Q: The target is thioredoxin from Echinacea, and the binder is an 84-residue minibinder.

Target sequence: MASGHETFSCLRSKQDFDSILSTSGDKLVVIYFSATWCGPCRSISPEFETLSKDPEIASNVVFCKADVDEASEIAEECEVQCMPTFCFFRGESKIYQFSGGNKGRLREYIAKYK

Starting binder, the first template: GPEEADRRVLALIDVVARRAGGAMDEEALAKLREHRRELREYSRAGDRERARRKMKLIYVLIRVFAPDDPEIMEELERLRRMYQ

Modelled complex:
């Protein structure tokens, strides 16, 4: 069992990716693509974590993180071309994607689609 | 051929490291070089799928450090096509 601190899923394989999309029902799925070497990722990672812990948001949103060095198949599937990148899914459909560490856009689109 | 493509990747990495200055730390440069070494090995083995995927990771990594450099981006796009 994951610790009580884990509020997002770490995706590594295409199977992880397919499973999370098929089992999330009508919830918004947000996948955050990062890497340990990515400076801009470090600045937005706390915001992602804060959002994932907010019960008003997390009740309707499945938060996922994918390290591009370890999850290259998922990064390719989502057409990630730079970092940080946030991909938004409903069911198996990608409904939005943006790149860059824009905290306002992250909050805006989570609020819009949750 | 494959040896020419590899020389271009290595040269591009050197240009990116120089132009990024201190913004590209040792971890990022080490990872970029690790991906390049793997790219070379997959290319030599004829494993086109893994080589293409590895080149894509190099593409993504360089874009973090040189997103607005047209010369670097042009060379990146050329390399991506060479490894398709």
């Amino acid at each position: 069992m994951a610790s009580g601190h884990e509020t997002f899923s770490c995706l590594r394989s295409k199977q992880d990716f397919d499973s999370i999309l098929s089992t999330s029902g009508d919830k918004l799925v947000v996948i955050y693509f990062s890497a340990t070497w990515c400076g801009p990722c470090r600045s937005i990672s706390p915001e992602f974590e804060t959002l994932s812990k907010d019960p008003e948001i997390a009740s309707n949103v499945v938060f996922c993180k994918a390290d591009v060095d370890e999850a290259s198949e998922i990064a390719e599937e989502c057409e990630v071309q730079c970092m940080p990148t946030f991909c938004f899914f409903r069911g198996e459909s990608k409904i939005y994607q943006f790149s860059g560490g824009n905290k306002g856009r992250l909050r805006e689109y989570i609020a819009k689609y949750k | 051929g494959p040896e020419e493509a590899d020389r271009r990747v290595l040269a591009l990495i050197d240009v990116v490291a120089r132009r990024a200055g201190g913004a590209m730390d040792e971890e990022a440069l080490a990872k970029l070089r690790e991906h390049r070494r793997e790219l070379r090995e997959y290319s030599r083995a004829g494993d086109r799928e893994r080589a293409r995927r590895k080149m894509k990771l190099i593409y993504v990594l360089i874009r973090v450090f040189a997103p607005d450099d047209p010369e670097i981006m042009e060379e990146l796009e050329r390399l991506r096509r060479m490894y398709q």

Everything said here about structure and binding comes from computation; none of it has been measured in a laboratory.

Trial 1 is K31→Q. K31 sits on the binder's helix 2, where it lies against the target's W37 and D69. Is the K31→Q variant predicted to bind worse than the template?

A: Yes, far worse by prediction, so the template stays as it is. The model finds no reliable placement for Q31, so there are no new contacts to read. A likely reason is charge: lysine is positive and suits the acidic D69, while glutamine is neutral.

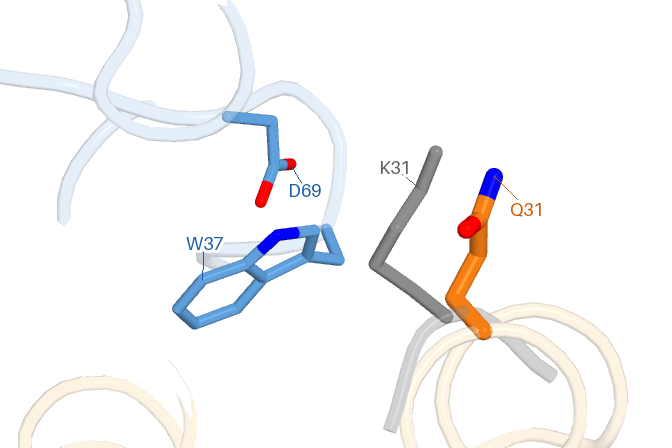
Close-up of K31→Q, with the old side chain in gray, the new one in orange and the target's W37 and D69 in blue, the variant laid onto the earlier design's pose. These views use one predicted model apiece and draw its polar contacts as dashes; the text counts only contacts that most of the models share.

Q: Trial 2 puts a greasy side chain at the same place: K31→I. The lysine's neighbors are still the target's W37 and D69. Say whether K31→I raises predicted binding.

A: It doesn't; it lowers it by a large margin, and the template keeps K31. Again no trustworthy pose comes out. Isoleucine could in principle lie against W37, but like glutamine it has no positive charge to offer D69, which probably counts against both.

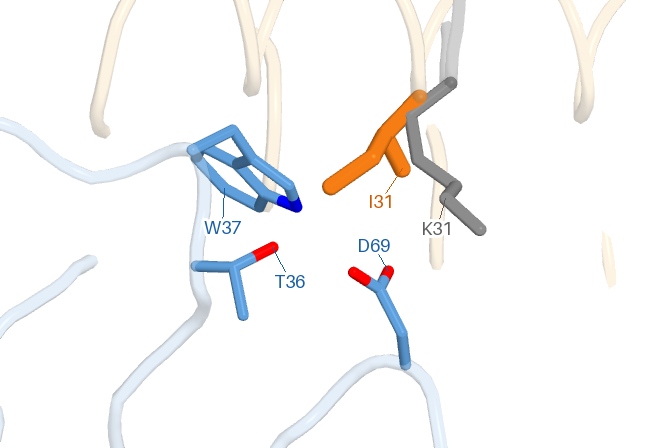
Close-up of K31→I, with the target's T36, W37 and D69, the variant laid onto the earlier design's pose.

Q: Trial 3 moves to the binder's helix 3 with V64→F. V64 touches the target's W37 and M83. Could V64→F cost the binder some of its predicted grip on the target?

A: No, the predicted grip tightens, and by a lot. F64 joins the template. It keeps W37 and M83 and adds the target's C38 and P40, although the binder's V60 gives up its contact with C82. W37, C38 and P40 belong to thioredoxin's well-known WCGPC active-site motif. The larger, aromatic side chain probably covers more of this mostly nonpolar patch than valine can.

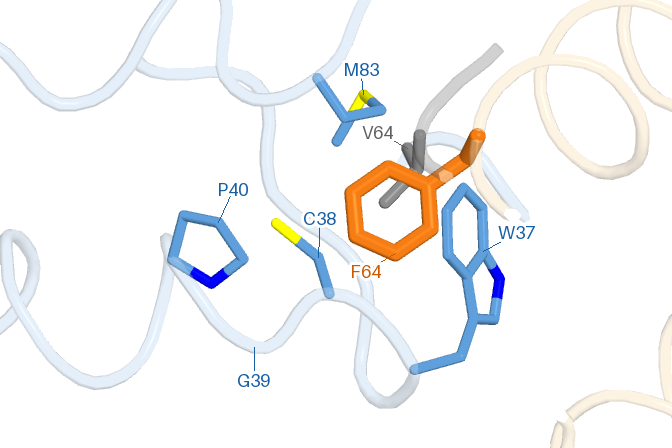
Close-up of V64→F, with the target's W37, C38, G39, P40 and M83.

Q: Trial 4 tries K31→Q again, now with F64 in the template. Here K31 lies against the target's W37 and D69 and also forms a salt bridge with its E70. Would the binder be expected to bind better or worse after K31→Q?

A: Worse, apparently, and again by a large margin. The template keeps its lysine. Q31 gets no dependable pose, but a neutral side chain cannot form the salt bridge with E70. The loss of positive charge remains the simplest inference, with or without F64.

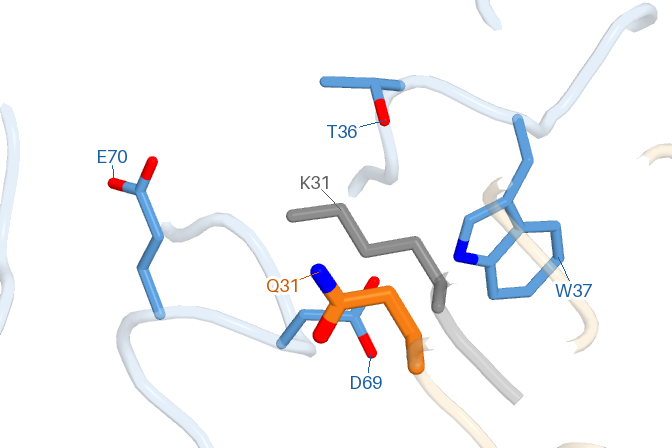
Close-up of K31→Q in the F64 template, with the target's T36, W37, D69 and E70.

Q: Trial 5 is L57→F, also on helix 3. L57 rests on the target's V68 and S72. Estimate whether L57→F improves, impairs or maintains predicted binding.

A: It likely impairs it, severely. L57 stays in the template. The model offers no credible placement for F57, so the contacts cannot say why. Phenylalanine is bulkier than leucine, and this spot may lack room for it.

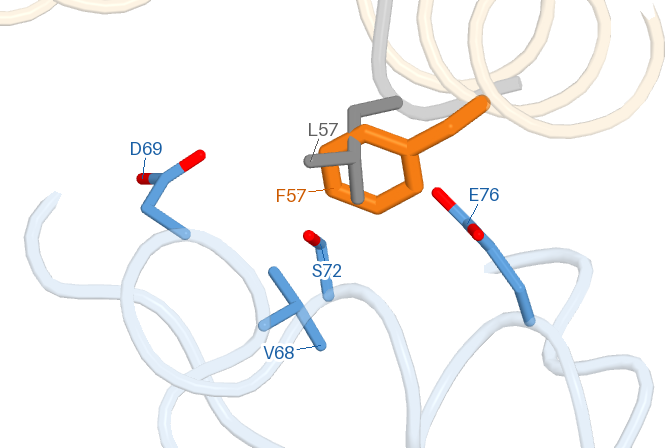
Close-up of L57→F, with the target's V68, D69, S72 and E76.

Q: Trial 6 is F64→Y, which adds one hydroxyl to the ring. F64 touches the target's W37, C38, P40 and M83. Is the F64→Y variant expected to keep, gain or lose binding to the target?

A: It is likely to lose binding, with a large predicted drop, so F64 stays. Y64 still meets W37 and P40, and its side chain hydrogen-bonds to the backbone of the target's G39, but C38 and M83 are no longer touched. Elsewhere, the binder's R63 gains a hydrogen bond to Q81, while R53 no longer packs against E76. The new hydrogen bond perhaps doesn't repay the lost nonpolar contact.

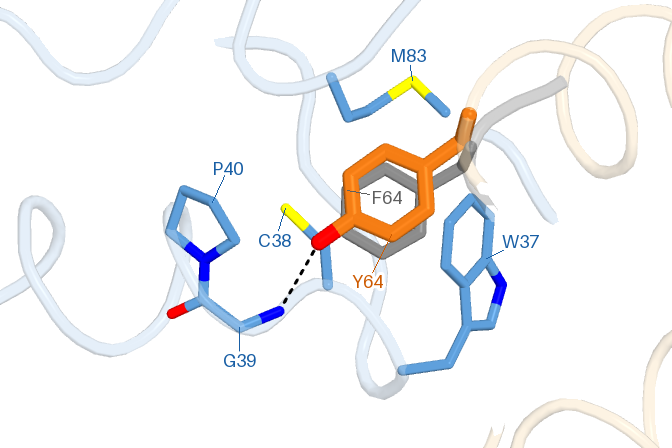
Close-up of F64→Y, with the target's W37, C38, G39, P40 and M83.

Q: Trial 7 is V60→N. V60, one helical turn before F64, touches the target's Q81 and M83. Is this variant predicted to be a worse binder than the template?

A: Yes, far worse, and V60 is retained. N60 has no pose worth interpreting. Asparagine is polar where valine is greasy, so it is probably a poor partner for M83.

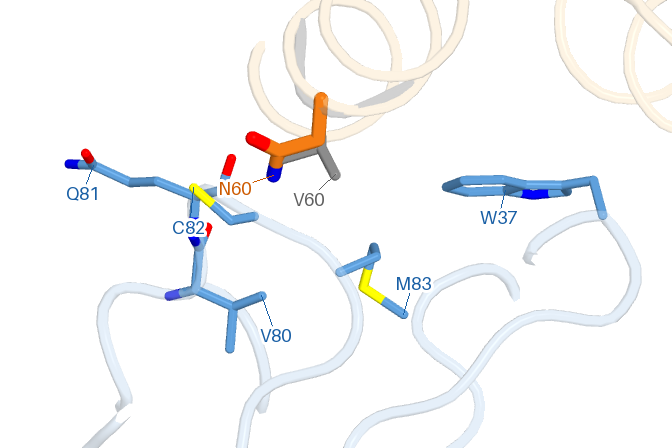
Close-up of V60→N, with the target's W37, V80, Q81, C82 and M83, the variant laid onto the earlier design's pose.

Q: Trial 8 is L61→M, a swap of one nonpolar side chain for another. L61 packs against the target's W37. Does L61→M raise predicted binding?

A: It does, by a plain margin, and M61 enters the template. The contacts don't explain it. M61 still meets W37, yet three contacts from helix 2 disappear: E27's hydrogen bond to T36, and the packing of A28 and K31 on W37.

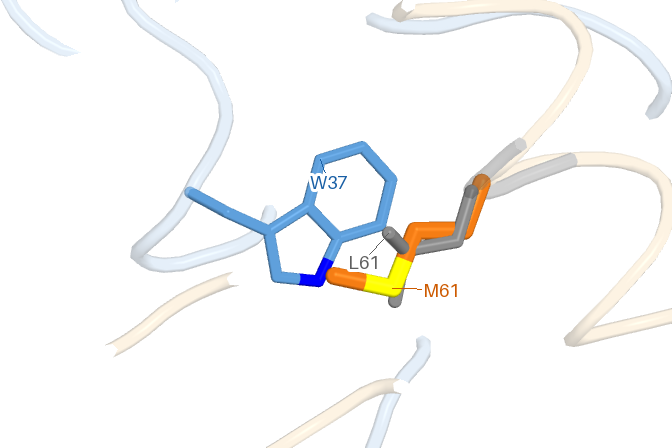
Close-up of L61→M, with the target's W37.

Q: Trial 9 stays at that position with M61→Y. M61 touches only the target's W37. Could M61→Y weaken the predicted grip?

A: No, the grip is predicted to tighten, again plainly, and Y61 replaces M61 in the template. Y61 packs on both W37 and D69 and hydrogen-bonds to both. On helix 2, A28 packs on W37 again, and K31 trades its packing on D69 for a salt bridge with it, plus a hydrogen bond to T36. Tyrosine probably suits this spot because it combines an aromatic ring with a polar hydroxyl.

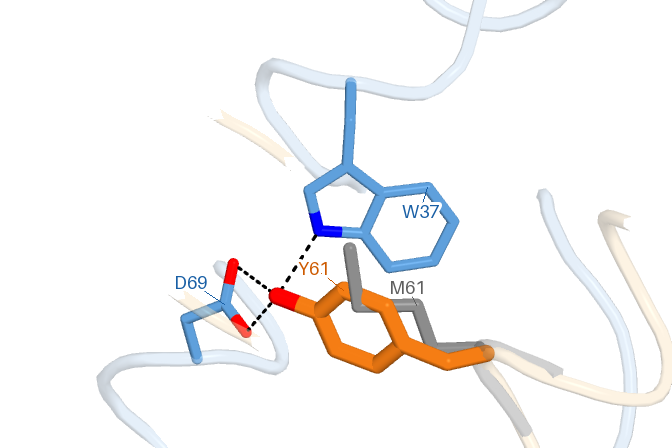
Close-up of M61→Y, with the target's W37 and D69.

Q: Trial 10 returns to F64→Y, this time beside Y61. F64 still contacts the target's W37, C38, P40 and M83. Is binding expected to get better or worse?

A: Neither; it should be similar. With no predicted gain, the template keeps F64. Y64 holds W37, C38 and P40 and hydrogen-bonds to the backbone of G39, giving up only M83. In trial 6, beside L61, the same mutation also lost C38. So the cost of tyrosine here seems to depend on its neighbor at 61.

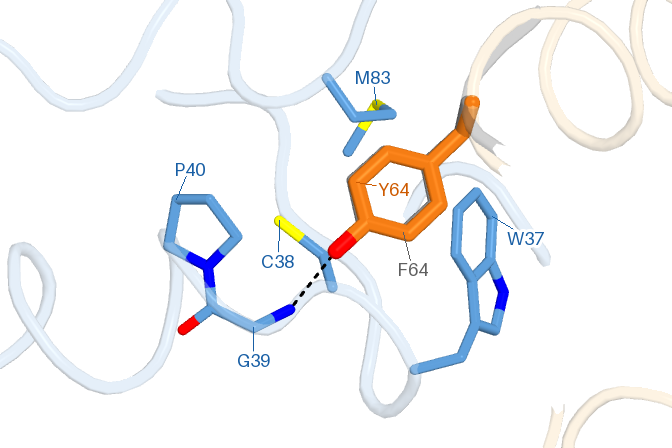
Close-up of F64→Y in the Y61 template, with the target's W37, C38, G39, P40 and M83.

Q: Trial 11 is L57→A, which trims the side chain. L57 now packs against the target's V68. What is the estimate: improved, impaired or maintained binding?

A: Likely impaired, and heavily. L57 remains. A57 has no pose firm enough to read. Alanine is much smaller than leucine and probably leaves V68 poorly covered.

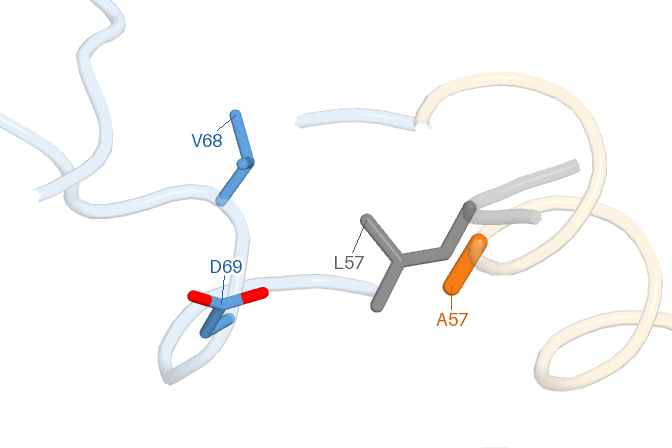
Close-up of L57→A, with the target's V68 and D69.

Q: Trial 12 is F64→Q. The phenylalanine has the same four neighbors on the target: W37, C38, P40 and M83. Is the variant expected to keep, gain or lose binding?

A: It is expected to lose binding, plainly though not drastically, and F64 stays. Q64 touches W37 and M83 and hydrogen-bonds to M83's backbone, but C38 and P40 are given up. Nearby, R63 shifts its packing from C82 to Q81. Glutamine has no aromatic ring and is polar, which probably suits this nonpolar patch less well.

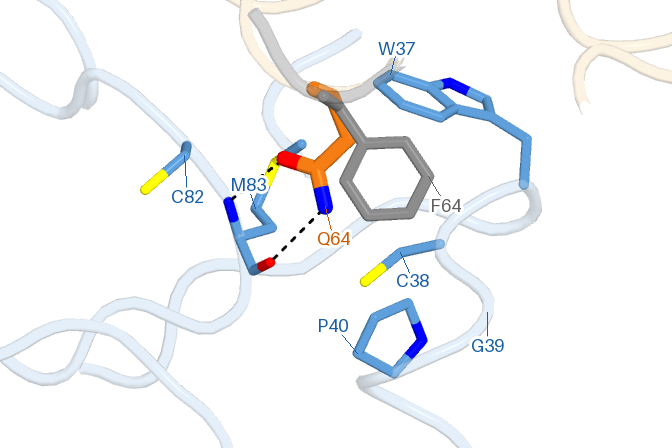
Close-up of F64→Q, with the target's W37, C38, G39, P40, C82 and M83.

Q: Trial 13 is Y61→F, which removes just the hydroxyl. Y61 packs on the target's W37 and D69 and hydrogen-bonds to both. Is Y61→F predicted to be worse than the template?

A: Yes, far worse, so Y61 stays. F61 still packs on W37 but has no contact with D69, and both hydrogen bonds are gone. The binder also loses A28's packing on W37, K31's hydrogen bond to T36 and R63's to Q81. Since only the hydroxyl was removed, that polar group appears to matter a good deal here.

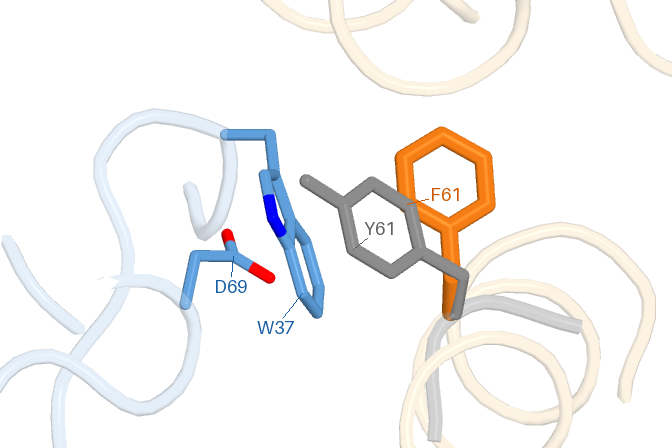
Close-up of Y61→F, with the target's W37 and D69.

Q: Trial 14 is F64→H, a smaller and more polar ring in place of the one that meets the target's W37, C38, P40 and M83. Does it raise predicted binding?

A: It doesn't; predicted binding is flat, and the template is unchanged. H64 keeps W37 and C38 but drops P40 and M83, while V60 gains C82. Histidine is still aromatic, which may be why it is tolerated.

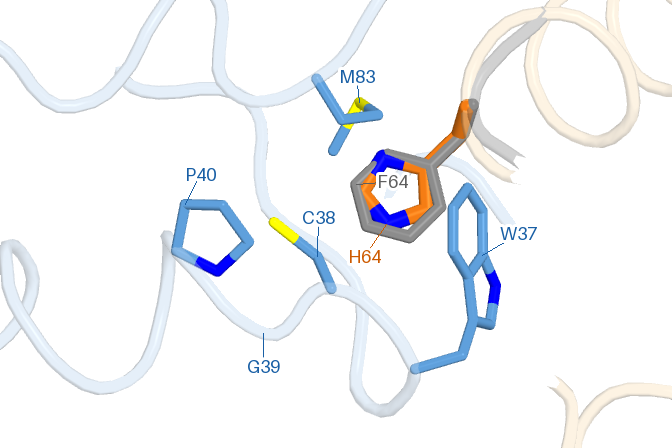
Close-up of F64→H, with the target's W37, C38, G39, P40 and M83.

Q: Trial 15 is L57→I, a side chain of equal size but different shape. L57 packs on the target's V68. Could this loosen the predicted grip?

A: No, the grip should stay about as before, and L57 is kept. I57 covers V68 and also reaches S72. Similar size and greasiness probably explain the match.

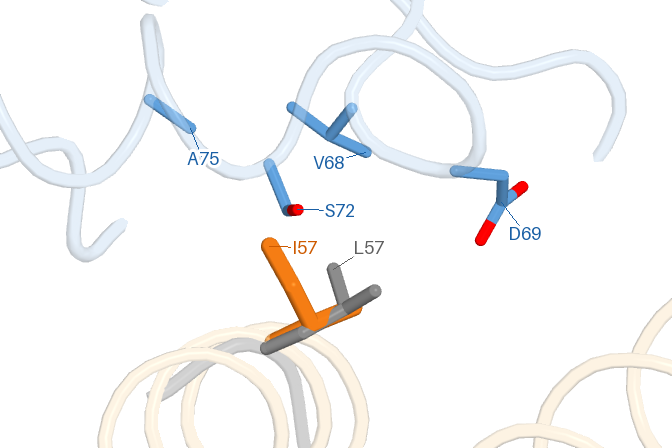
Close-up of L57→I, with the target's V68, D69, S72 and A75.

Q: Trial 16 is F64→W, a larger aromatic. F64's contacts are still the target's W37, C38, P40 and M83. Is the binder predicted to do better or worse?

A: Worse, by a plain margin, so F64 stays. W64 keeps W37, C38 and P40 but not M83. The binder's F65 loses its packing on W37, while E27 gains some. Tryptophan's extra bulk may be awkward to fit.

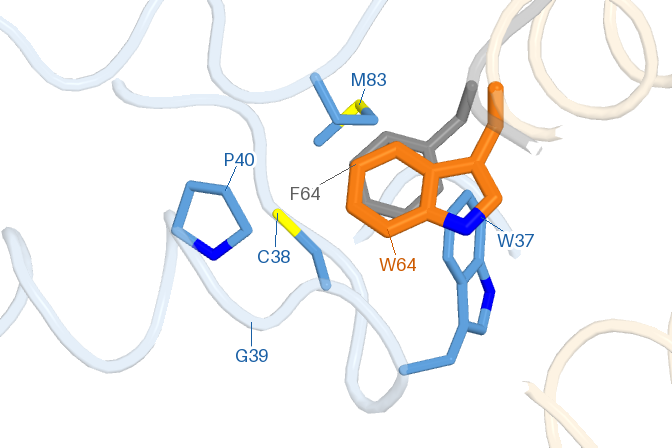
Close-up of F64→W, with the target's W37, C38, G39, P40 and M83.

Q: Trial 17 is V60→I, one carbon larger. V60 packs on the target's Q81 and M83. Is predicted binding improved, impaired or maintained?

A: Likely maintained, so V60 stays. I60 keeps both contacts and adds V80, but the extra contact brings no predicted gain. Both side chains are nonpolar and similar in size, which fits the even result.

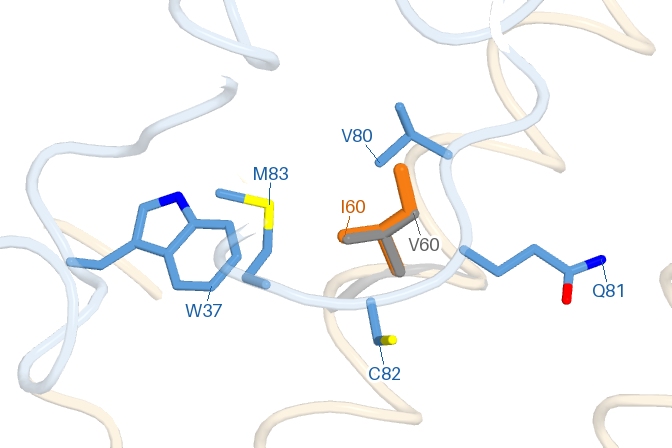
Close-up of V60→I, with the target's W37, V80, Q81, C82 and M83.

Q: Which design is the overall best, and how does it compare with the start?

A: It is the template from trial 9, carrying V64→F and L61→Y, the latter reached through methionine. It is predicted to bind far better than the starting design.

Final binder: GPEEADRRVLALIDVVARRAGGAMDEEALAKLREHRRELREYSRAGDRERARRKMKLIYVYIRFFAPDDPEIMEELERLRRMYQ

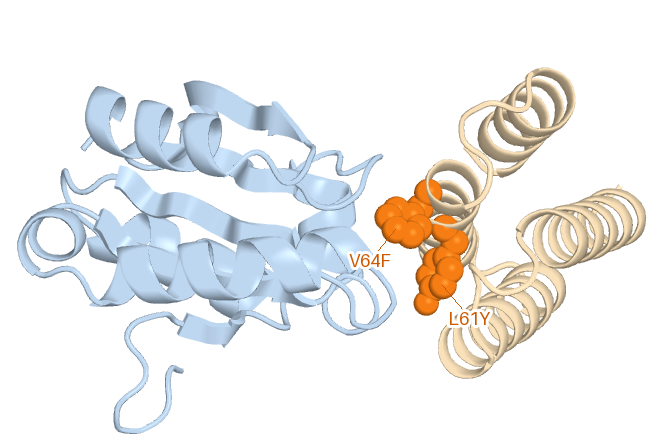
The whole final complex, with the target in pale blue, the binder in pale orange and the side chains that differ from the start as orange spheres.

Q: What does this target want from a binder?

A: The predictions favor a nonpolar stripe on helix 3 facing the target's W37, C38, P40, V68 and M83, with charged and polar groups around it.

At 64, they favor an aromatic of moderate size. Phenylalanine far outdoes valine; histidine matches it, as does tyrosine when Y61 is present. Glutamine and tryptophan are both predicted to be worse.

At 61, they favor tyrosine, which can pack on W37 and hydrogen-bond to W37 and D69. Removing its hydroxyl is predicted to be very costly.

At 57, a mid-sized nonpolar side chain works best: leucine or isoleucine, not alanine or phenylalanine. At 60, valine and isoleucine are equivalent, and asparagine is to be avoided.

At 31, keep the lysine near the acidic D69. Neither neutral replacement is tolerated in the predictions, though neither gave a pose that shows why.

Other binder residues were never varied, so their worth is only suggested by their contacts. R52, R53 and K56 form salt bridges with the target's E76, H35 hydrogen-bonds to D69, and E27 to T36. Keeping them is the cautious choice.